User: The target is a DUF721 domain-containing protein from an Acidobacteriota bacterium.

Target sequence: MKSRTRAYYFKSTAQSLNELVLSSELRPLRERYRKLKQIDAILKTLEDCFPTEFVNHIEDIEVVEGYLVEFKVANKTWLNGMRENQSQIVSELKKRHSWIRSIRLTGTK

Starting minibinder: SYLRLKIRVELILLALIIAYESLKKEFAEAKDPKSKEKIKSEIKRSKKKIKFFIESVFEYFRKNQ

In silico complex, binder last:
Amino acid sequence: MKSRTRAYYFKSTAQSLNELVLSSELRPLRERYRKLKQIDAILKTLEDCFPTEFVNHIEDIEVVEGYLVEFKVANKTWLNGMRENQSQIVSELKKRHSWIRSIRLTGTK
Amino acid sequence: SYLRLKIRVELILLALIIAYESLKKEFAEAKDPKSKEKIKSEIKRSKKKIKFFIESVFEYFRKNQ
């Protein structure tokens, strides 16, 4: 199950980047690169500030509209627990990432 | 973590793609034939780097499942 999920997420990522290459426009590519750098920094903050088990339940991170961070969480118990603590998660992220206004915690299925 | 690896792979691949697309733009803008031929060679090398990286990542995941 998890092994199929990991392979599927990689394929989806490669497909999305392939579509950007087909567009042949540098601006969308550079914007995606900037967003990925933000996501990498968010993940580092999570690793620094939260238990490893918490971070390991996050399947994907996305930045939406420049101010919203979406976390995909497959385990429903963890999803619900994170939603109950959403204010604390946002508060911690804002300490290093002042541009973050809110987060969205969504399931993968 | 798996998410960390996914993000690292995305960053590297996107950097390679941006370099490739920048070279294509240089080719279109260059007027000197000697410069164009050099850039064309760099484009060819850049495409091979992208292909090799993608193949290496897929092989890694196939072997380490």

Advisor: Every structure and binding outcome here is a prediction, with no experimental measurement behind it.

User: What do Lys6→Trp, Ala15→Tyr and Ser22→Met do to the binder?

Advisor: Together they are predicted to diminish binding, and the mutant cannot be placed reliably on the target. Lys6 forms a salt bridge with target Asp60, which tryptophan cannot make. Ala15 only grazes target Tyr33, as Ser22 does Leu26 and Arg30. Lost charge pairing or added bulk could be responsible.

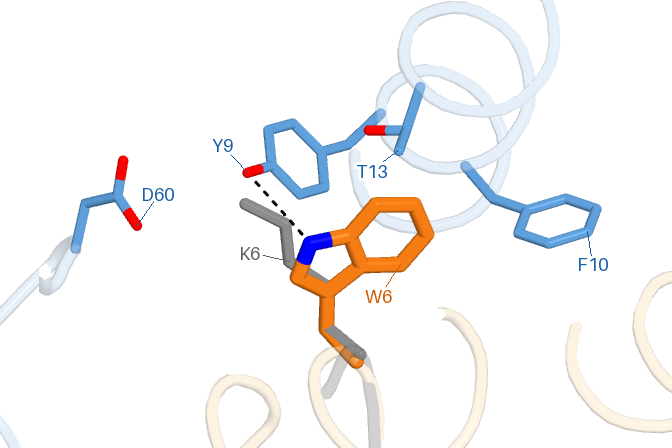
Lys6→Trp near target Tyr9, Phe10, Thr13 and Asp60, with the old side chain gray, the new one orange and target residues blue. Throughout, dashed lines are the polar contacts of just the one model drawn; only those that persist from model to model count as bonds in the text.

User: What about Glu10→Asp?

Advisor: It scores level with the starting design, which stays. The shorter acid still rests against target Leu36 but loses the Thr13 contact and the salt bridge to Arg32. New hydrogen bonds elsewhere, from binder Lys6 to target Tyr9 and binder Ser22 to target Arg30, may compensate.

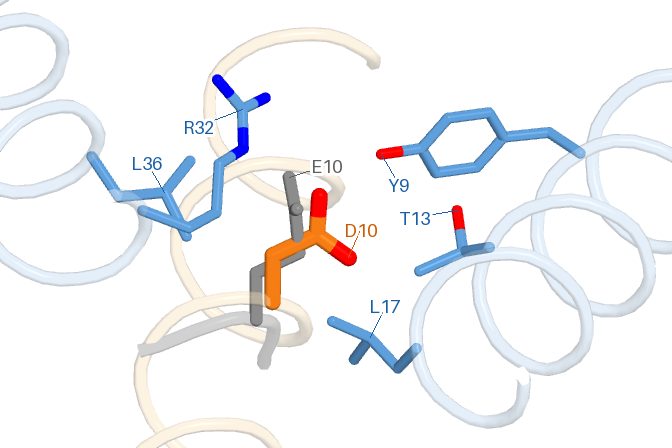
Glu10→Asp beside target Thr13, Arg32 and Leu36.

User: And Leu3→Ala, Leu11→Val and Ser22→Met?

Advisor: This mutant is predicted to bind far more weakly, with no dependable docking arrangement. Leu3 normally nestles among target Leu43, Ile58, Glu59, Asp60 and Ile61, while Leu11 lies against Tyr33, Leu36, Lys37 and Asp40. Shrinking both plausibly leaves hydrophobic surface uncovered, though Met22 could contribute too.

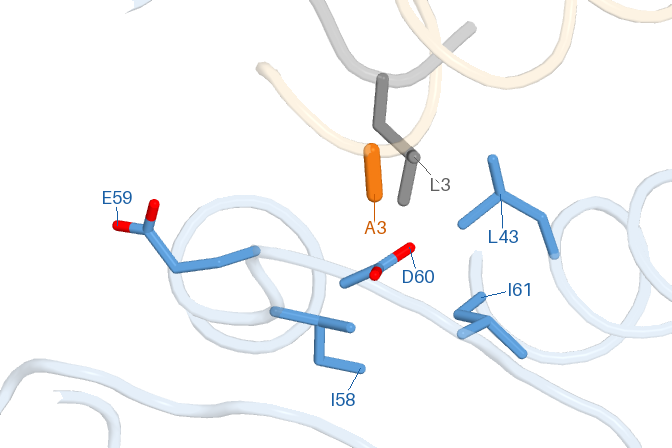
Leu3→Ala among target Leu43, Ile58, Glu59, Asp60 and Ile61.

User: How does Leu11→Arg fare?

Advisor: It scores below the starting design, and its position on the target is uncertain. Arginine might in principle pair with target Asp40, but it also brings positive charge beside Lys37 and replaces a hydrophobic contact with Tyr33 and Leu36. This site appears to prefer a nonpolar side chain.

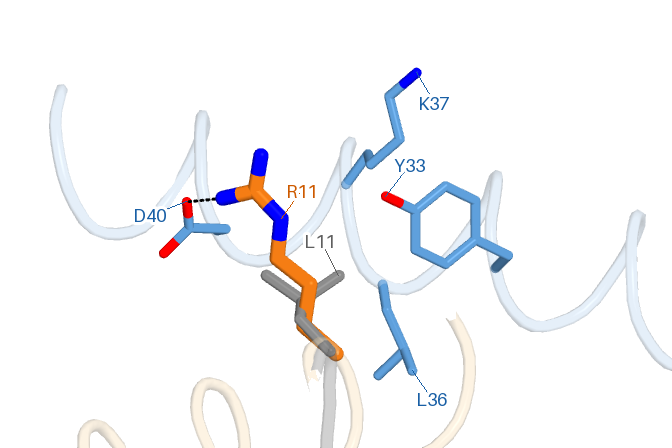
Leu11→Arg facing target Tyr33, Leu36, Lys37 and Asp40.

User: What happens with Lys25→Arg?

Advisor: Predicted binding is essentially unchanged, so the edit is not kept. Lysine only brushes target Leu26, whereas arginine leans on it and hydrogen-bonds to the backbone of Ser24. Those extra contacts bring no evident benefit.

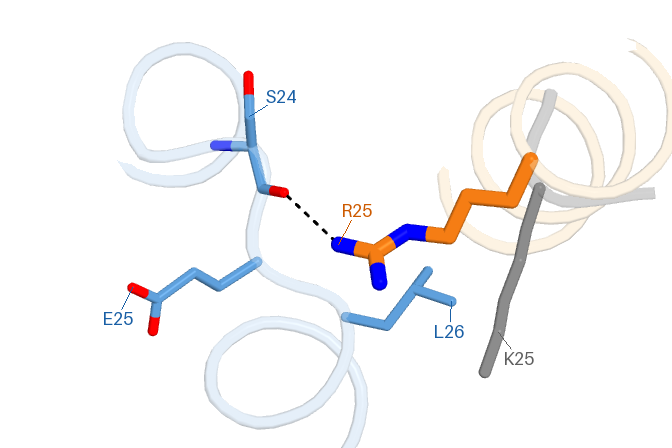
Lys25→Arg near target Ser24, Glu25 and Leu26.

User: What about Tyr2→Trp, Ile18→Asn and Gln65→Phe?

Advisor: The combination is predicted to diminish binding and yields no trustworthy complex. Tyr2 lies along target Arg6 and hydrogen-bonds to its backbone, while Gln65 hardly reaches the target. Ile18 fits against target Leu29, Arg30 and Tyr33, where polar asparagine seems a poor substitute, but its effect is not isolated.

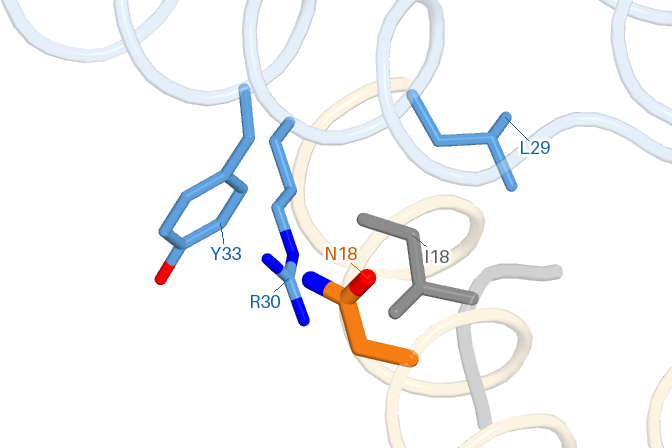
Ile18→Asn beside target Leu29, Arg30 and Tyr33.

User: And Glu21→Lys?

Advisor: This edit is predicted to boost binding, making the mutant the best design so far. Lysine keeps glutamate's contacts with target Leu26 and Leu29, adds Val21, and hydrogen-bonds to the backbone of Val21 and Ser24. Its amine can donate to backbone carbonyls, which a carboxylate cannot, and this probably explains the gain. The improvement comes even though binder Glu10 loses its salt bridge to target Arg32.

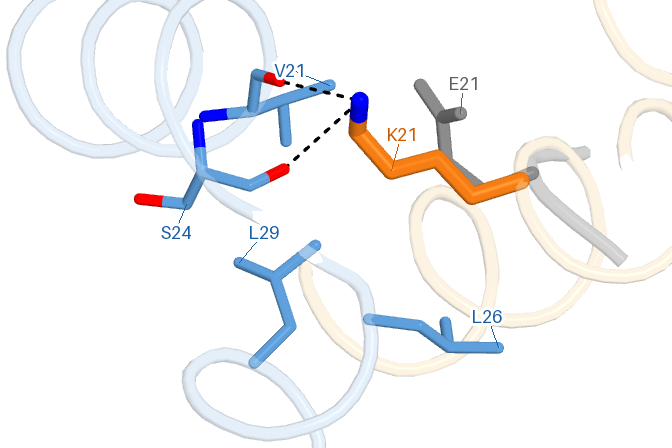
Glu21→Lys with target Val21, Ser24, Leu26 and Leu29.

User: With Lys21 in place, what do Lys6→Arg, Ile7→Arg and Glu10→Arg do?

Advisor: They score far below the best design so far, and no convincing bound arrangement emerges. Before the edits, Lys6 engages target Tyr9, Phe10 and Asp60, Ile7 meets Ile39 and Asp40, and Glu10 touches Thr13 and Leu17. Clustered arginines may crowd this partly hydrophobic face and repel one another or target Arg32.

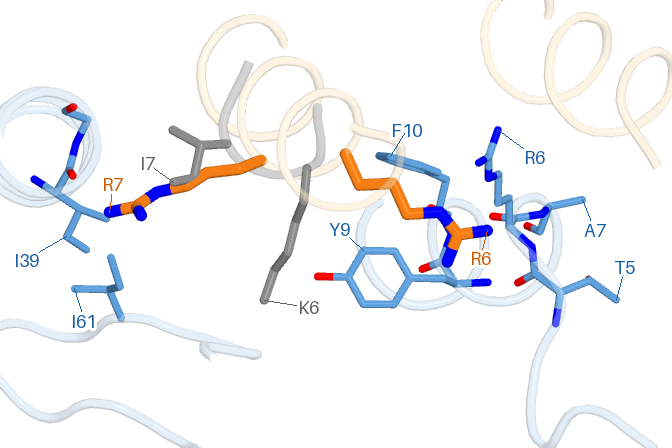
Ile7→Arg and Lys6→Arg, overlaid on the earlier design's pose, near target Tyr9, Phe10, Ile39 and Asp40.

User: How about Ile18→Gln?

Advisor: Much weaker binding is predicted. Glutamine retains the contact with target Leu29 but loses Arg30 and Tyr33. The binder also shifts, and its Lys6 and Val9 let go of target Tyr9 and Phe10, respectively. As a lone edit, this is good evidence that position 18 favors a hydrophobic side chain to hold the helix in place.

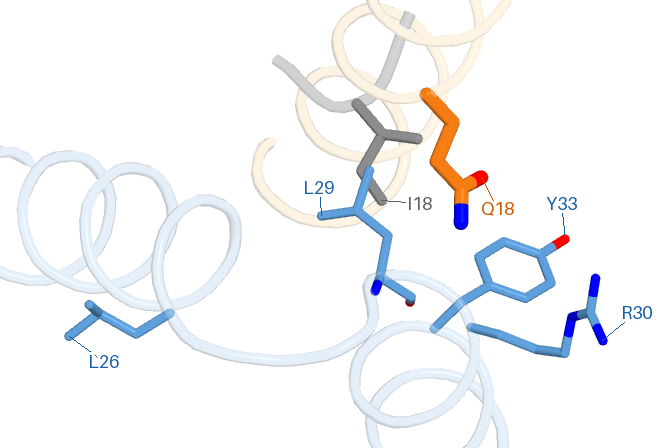
Ile18→Gln near target Leu26, Leu29, Arg30 and Tyr33.

User: What comes of Ile7→Val, Leu11→Ile and Glu29→Lys?

Advisor: The mutant is predicted to bind more tightly, and all three edits carry forward. Val7 keeps target Ile39 and Asp40 and adds Leu43. Ile11 preserves leucine's contacts with target Tyr33, Leu36, Lys37 and Asp40, while binder position 29 has no lasting contact in either form. Binder Glu10 also regains target Arg32 and Leu36. The reshaped hydrophobic side chains may seat the helix better, though no single edit can take the credit.

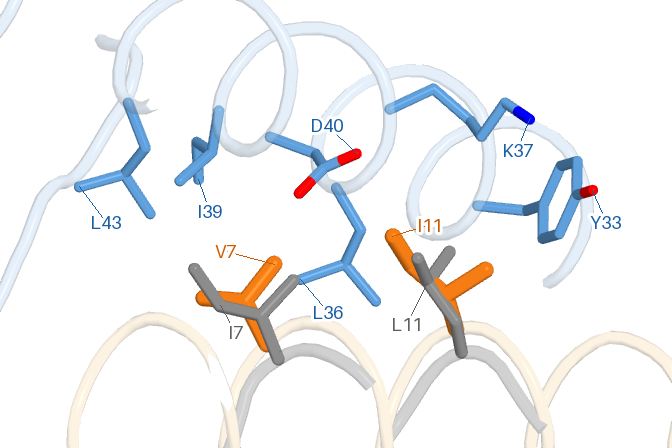
Leu11→Ile and Ile7→Val against target Tyr33, Leu36, Lys37, Ile39, Asp40 and Leu43.

User: And Phe52→Asp, Phe61→Tyr and Lys63→Gln?

Advisor: These leave predicted binding about where it was and are not retained. All sit on the binder's second helix, where positions 52 and 63 make no consistent target contact before or after. Tyr61 loses phenylalanine's contact with target Arg6 but stays against Phe10, as suits a similar aromatic ring.

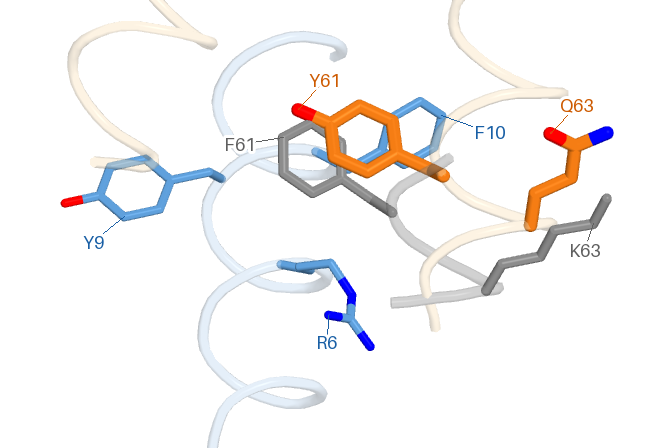
Phe61→Tyr and Lys63→Gln, with target Arg6, Tyr9 and Phe10.

User: What does Glu10→Ile do?

Advisor: It is predicted to diminish binding sharply. Isoleucine keeps target Leu36 but loses Leu17 and the Arg32 salt bridge. The binder moves, breaking its contacts from Tyr2, Val9 and Leu13 to target Arg6, Phe10 and Leu17, respectively. Aspartate was tolerated earlier without that bridge, so the likely preference is for an acidic or polar side chain, whether or not it pairs directly.

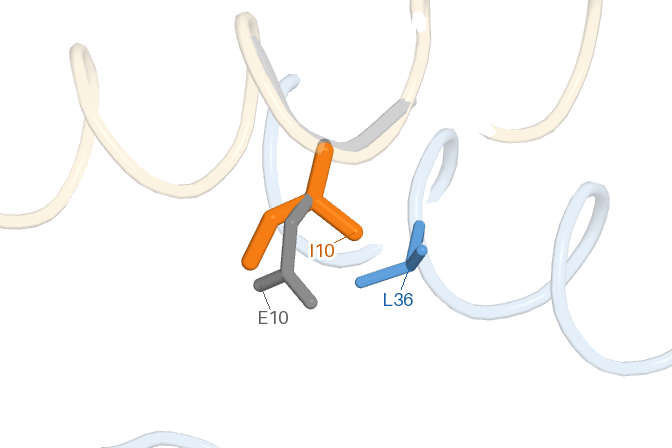
Glu10→Ile beside target Leu36, with the old binder overlaid on the new pose.

User: What about Leu3→Pro, Lys21→Leu and Gln65→His?

Advisor: This mutant scores below the best design so far. Pro3 keeps target Leu43 but trades the stretch from Ile58 to Ile61 for Val55 and Asn56. Leu21 retains only target Leu26 and cannot make lysine's side-chain hydrogen bonds. His65 picks up target Ser3, apparently too little to offset the losses at the other two positions.

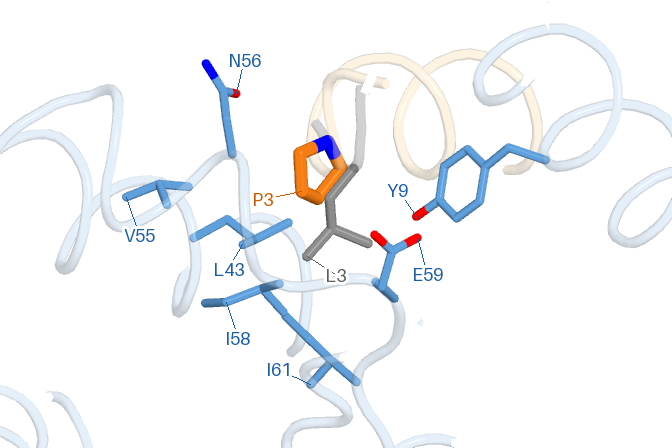
Leu3→Pro near target Leu43, Val55, Asn56, Ile58 and Ile61.

User: And Glu10→Asp, Ile11→Asn and Phe58→His?

Advisor: Far weaker binding is predicted, and the model cannot settle on a placement. The edits affect Glu10's bridge to target Arg32, Ile11's fit against Tyr33 and Leu36, and Phe58's contact with target Lys11. Since Asp10 alone was neutral in an earlier design, suspicion falls on the other two, particularly polar asparagine at a hydrophobic site.

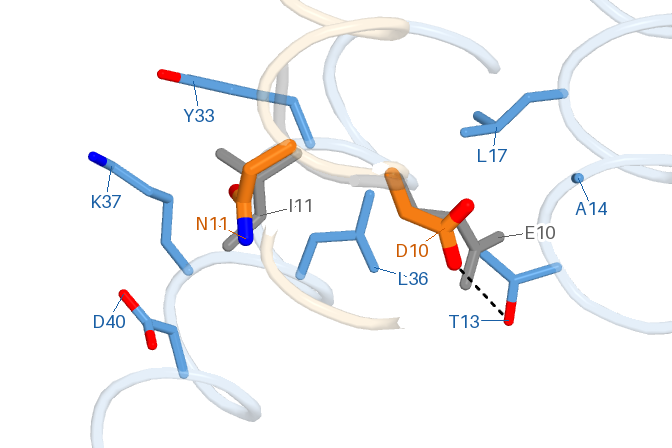
Glu10→Asp and Ile11→Asn near target Leu17, Tyr33, Leu36, Lys37 and Asp40.

User: How do Val7→Met, Ile18→Thr and Gln65→Lys fare?

Advisor: They score far below the best design so far. Met7 keeps target Ile39 and Asp40 but loses Leu43, and Lys65 remains marginal. Thr18 loses target Arg30 and only skims Leu29 and Tyr33. Binder Ile11, though unedited, also loses target Tyr33, Leu36 and Lys37. The middle of the interface seems to loosen, consistent with the other polar replacements for Ile18, although Met7 may share the blame.

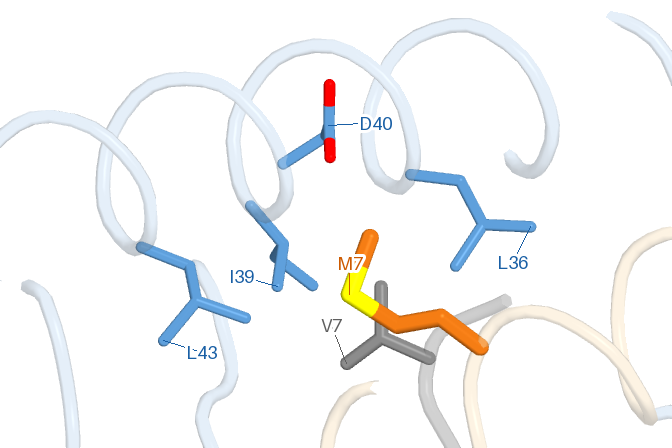
Val7→Met beside target Leu36, Ile39, Asp40 and Leu43.

User: What happens with Glu10→Ile, Ala15→Gly and Val57→Gln?

Advisor: The mutant is predicted to bind more weakly. Ile10 again loses target Arg32 and Leu17, and the binder shifts. Gly15 grazes target Tyr33 much as alanine does, while Gln57 gives up valine's contact with target Phe10. Ile10 is unfavorable alone and could account for the decline; the contacts do not explain why it is milder here.

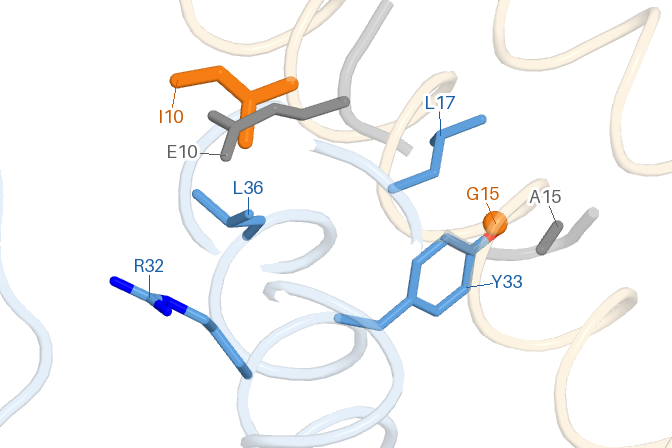
Glu10→Ile and Ala15→Gly near target Leu17, Arg32, Tyr33 and Leu36.

User: And Tyr2→His, Arg4→His and Ile54→Leu?

Advisor: These are predicted to diminish binding. His2 loses tyrosine's contact with target Arg6, and Leu54 only just reaches Phe10. His4 still touches target Leu43 and Glu47, but a hydrogen bond replaces arginine's salt bridge to Glu47. Histidine is mostly uncharged at neutral pH, so weaker attraction to this acidic patch is a plausible cause.

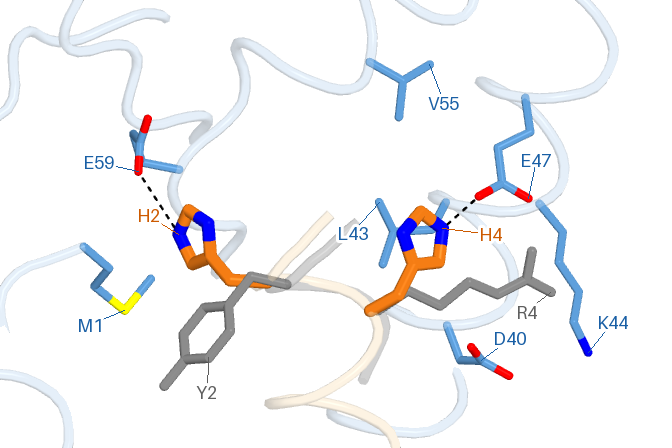
Arg4→His and Tyr2→His, with target Asp40, Leu43, Glu47 and Glu59.

User: What do Tyr2→Lys, Ala15→Met and Lys25→Leu do?

Advisor: Together they are predicted to boost binding, and all three are kept. Lys2 gives up target Arg6, and Met15 still only brushes Tyr33. The binder shifts, with Leu25 lying against target Glu19, Leu22 and Ser23 where lysine touched Leu26. Binder Lys21 gains a salt bridge to target Glu25, and binder Lys24 meets target Leu22. This new grip may outweigh lost contacts with target Phe10, Leu17 and Val21, though Leu25's contribution is not isolated.

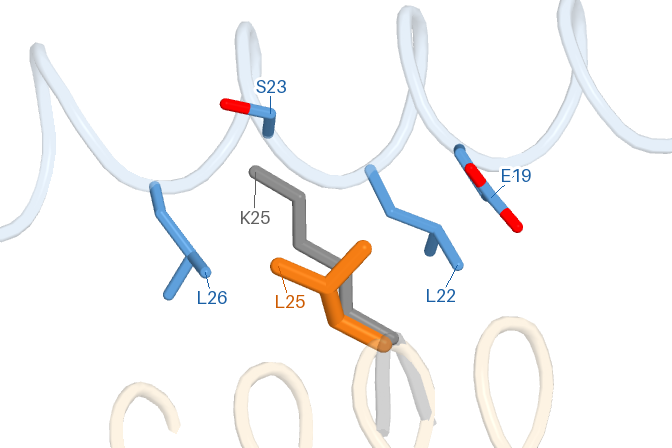
Lys25→Leu near target Glu19, Leu22, Ser23 and Leu26, with the old binder overlaid on the new pose.

User: Which design is best overall?

Advisor: That last mutant, which scores far above the start and has a confidently predicted interface. It carries Tyr2→Lys, Ile7→Val, Leu11→Ile, Ala15→Met, Glu21→Lys, Lys25→Leu and Glu29→Lys.

Final sequence: SKLRLKVRVEIILLMLIIAYKSLKLEFAKAKDPKSKEKIKSEIKRSKKKIKFFIESVFEYFRKNQ

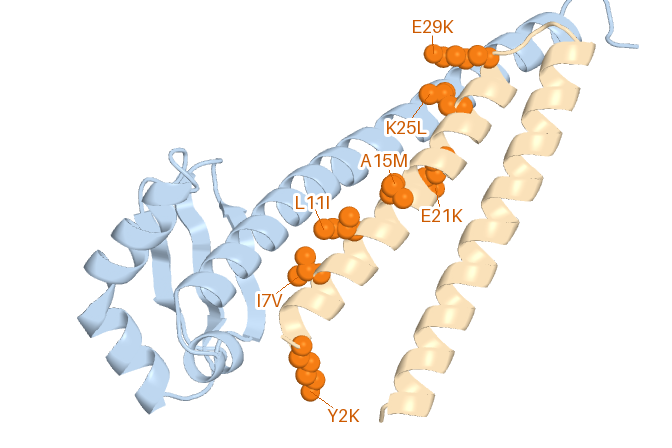
The final complex, with the target pale blue, the binder pale orange and side chains that differ from the start as orange spheres.

User: So what does this target want from a binder?

Advisor: The predictions favor a hydrophobic stripe along the binder's first helix. Leu3 fits by target Leu43, Ile58 and Ile61, and Val7 by Ile39. Binder Ile11, Leu14 and Ile18 cover the surface formed by target Leu29, Tyr33 and Leu36, and binder Leu25 extends the stripe to target Leu22. Leu14 is never varied, so its role is inferred from contacts alone.

Around that stripe, the predictions favor complementary charges: binder Arg4 and Arg8 toward target Asp40, with Arg4 also reaching Glu47, an acid at binder position 10 near target Arg32, and binder Lys21 by target Glu25 and the nearby backbone. The second helix makes no steady contact in the final model.

The clearest things to avoid, each shown by a single edit, are arginine at binder position 11, glutamine at 18 and isoleucine at 10. Combined edits also argue against other polar residues at 11 and 18, shrinking Leu3, removing the positive charge at 4 or 21, and clustering arginines at 6, 7 and 10.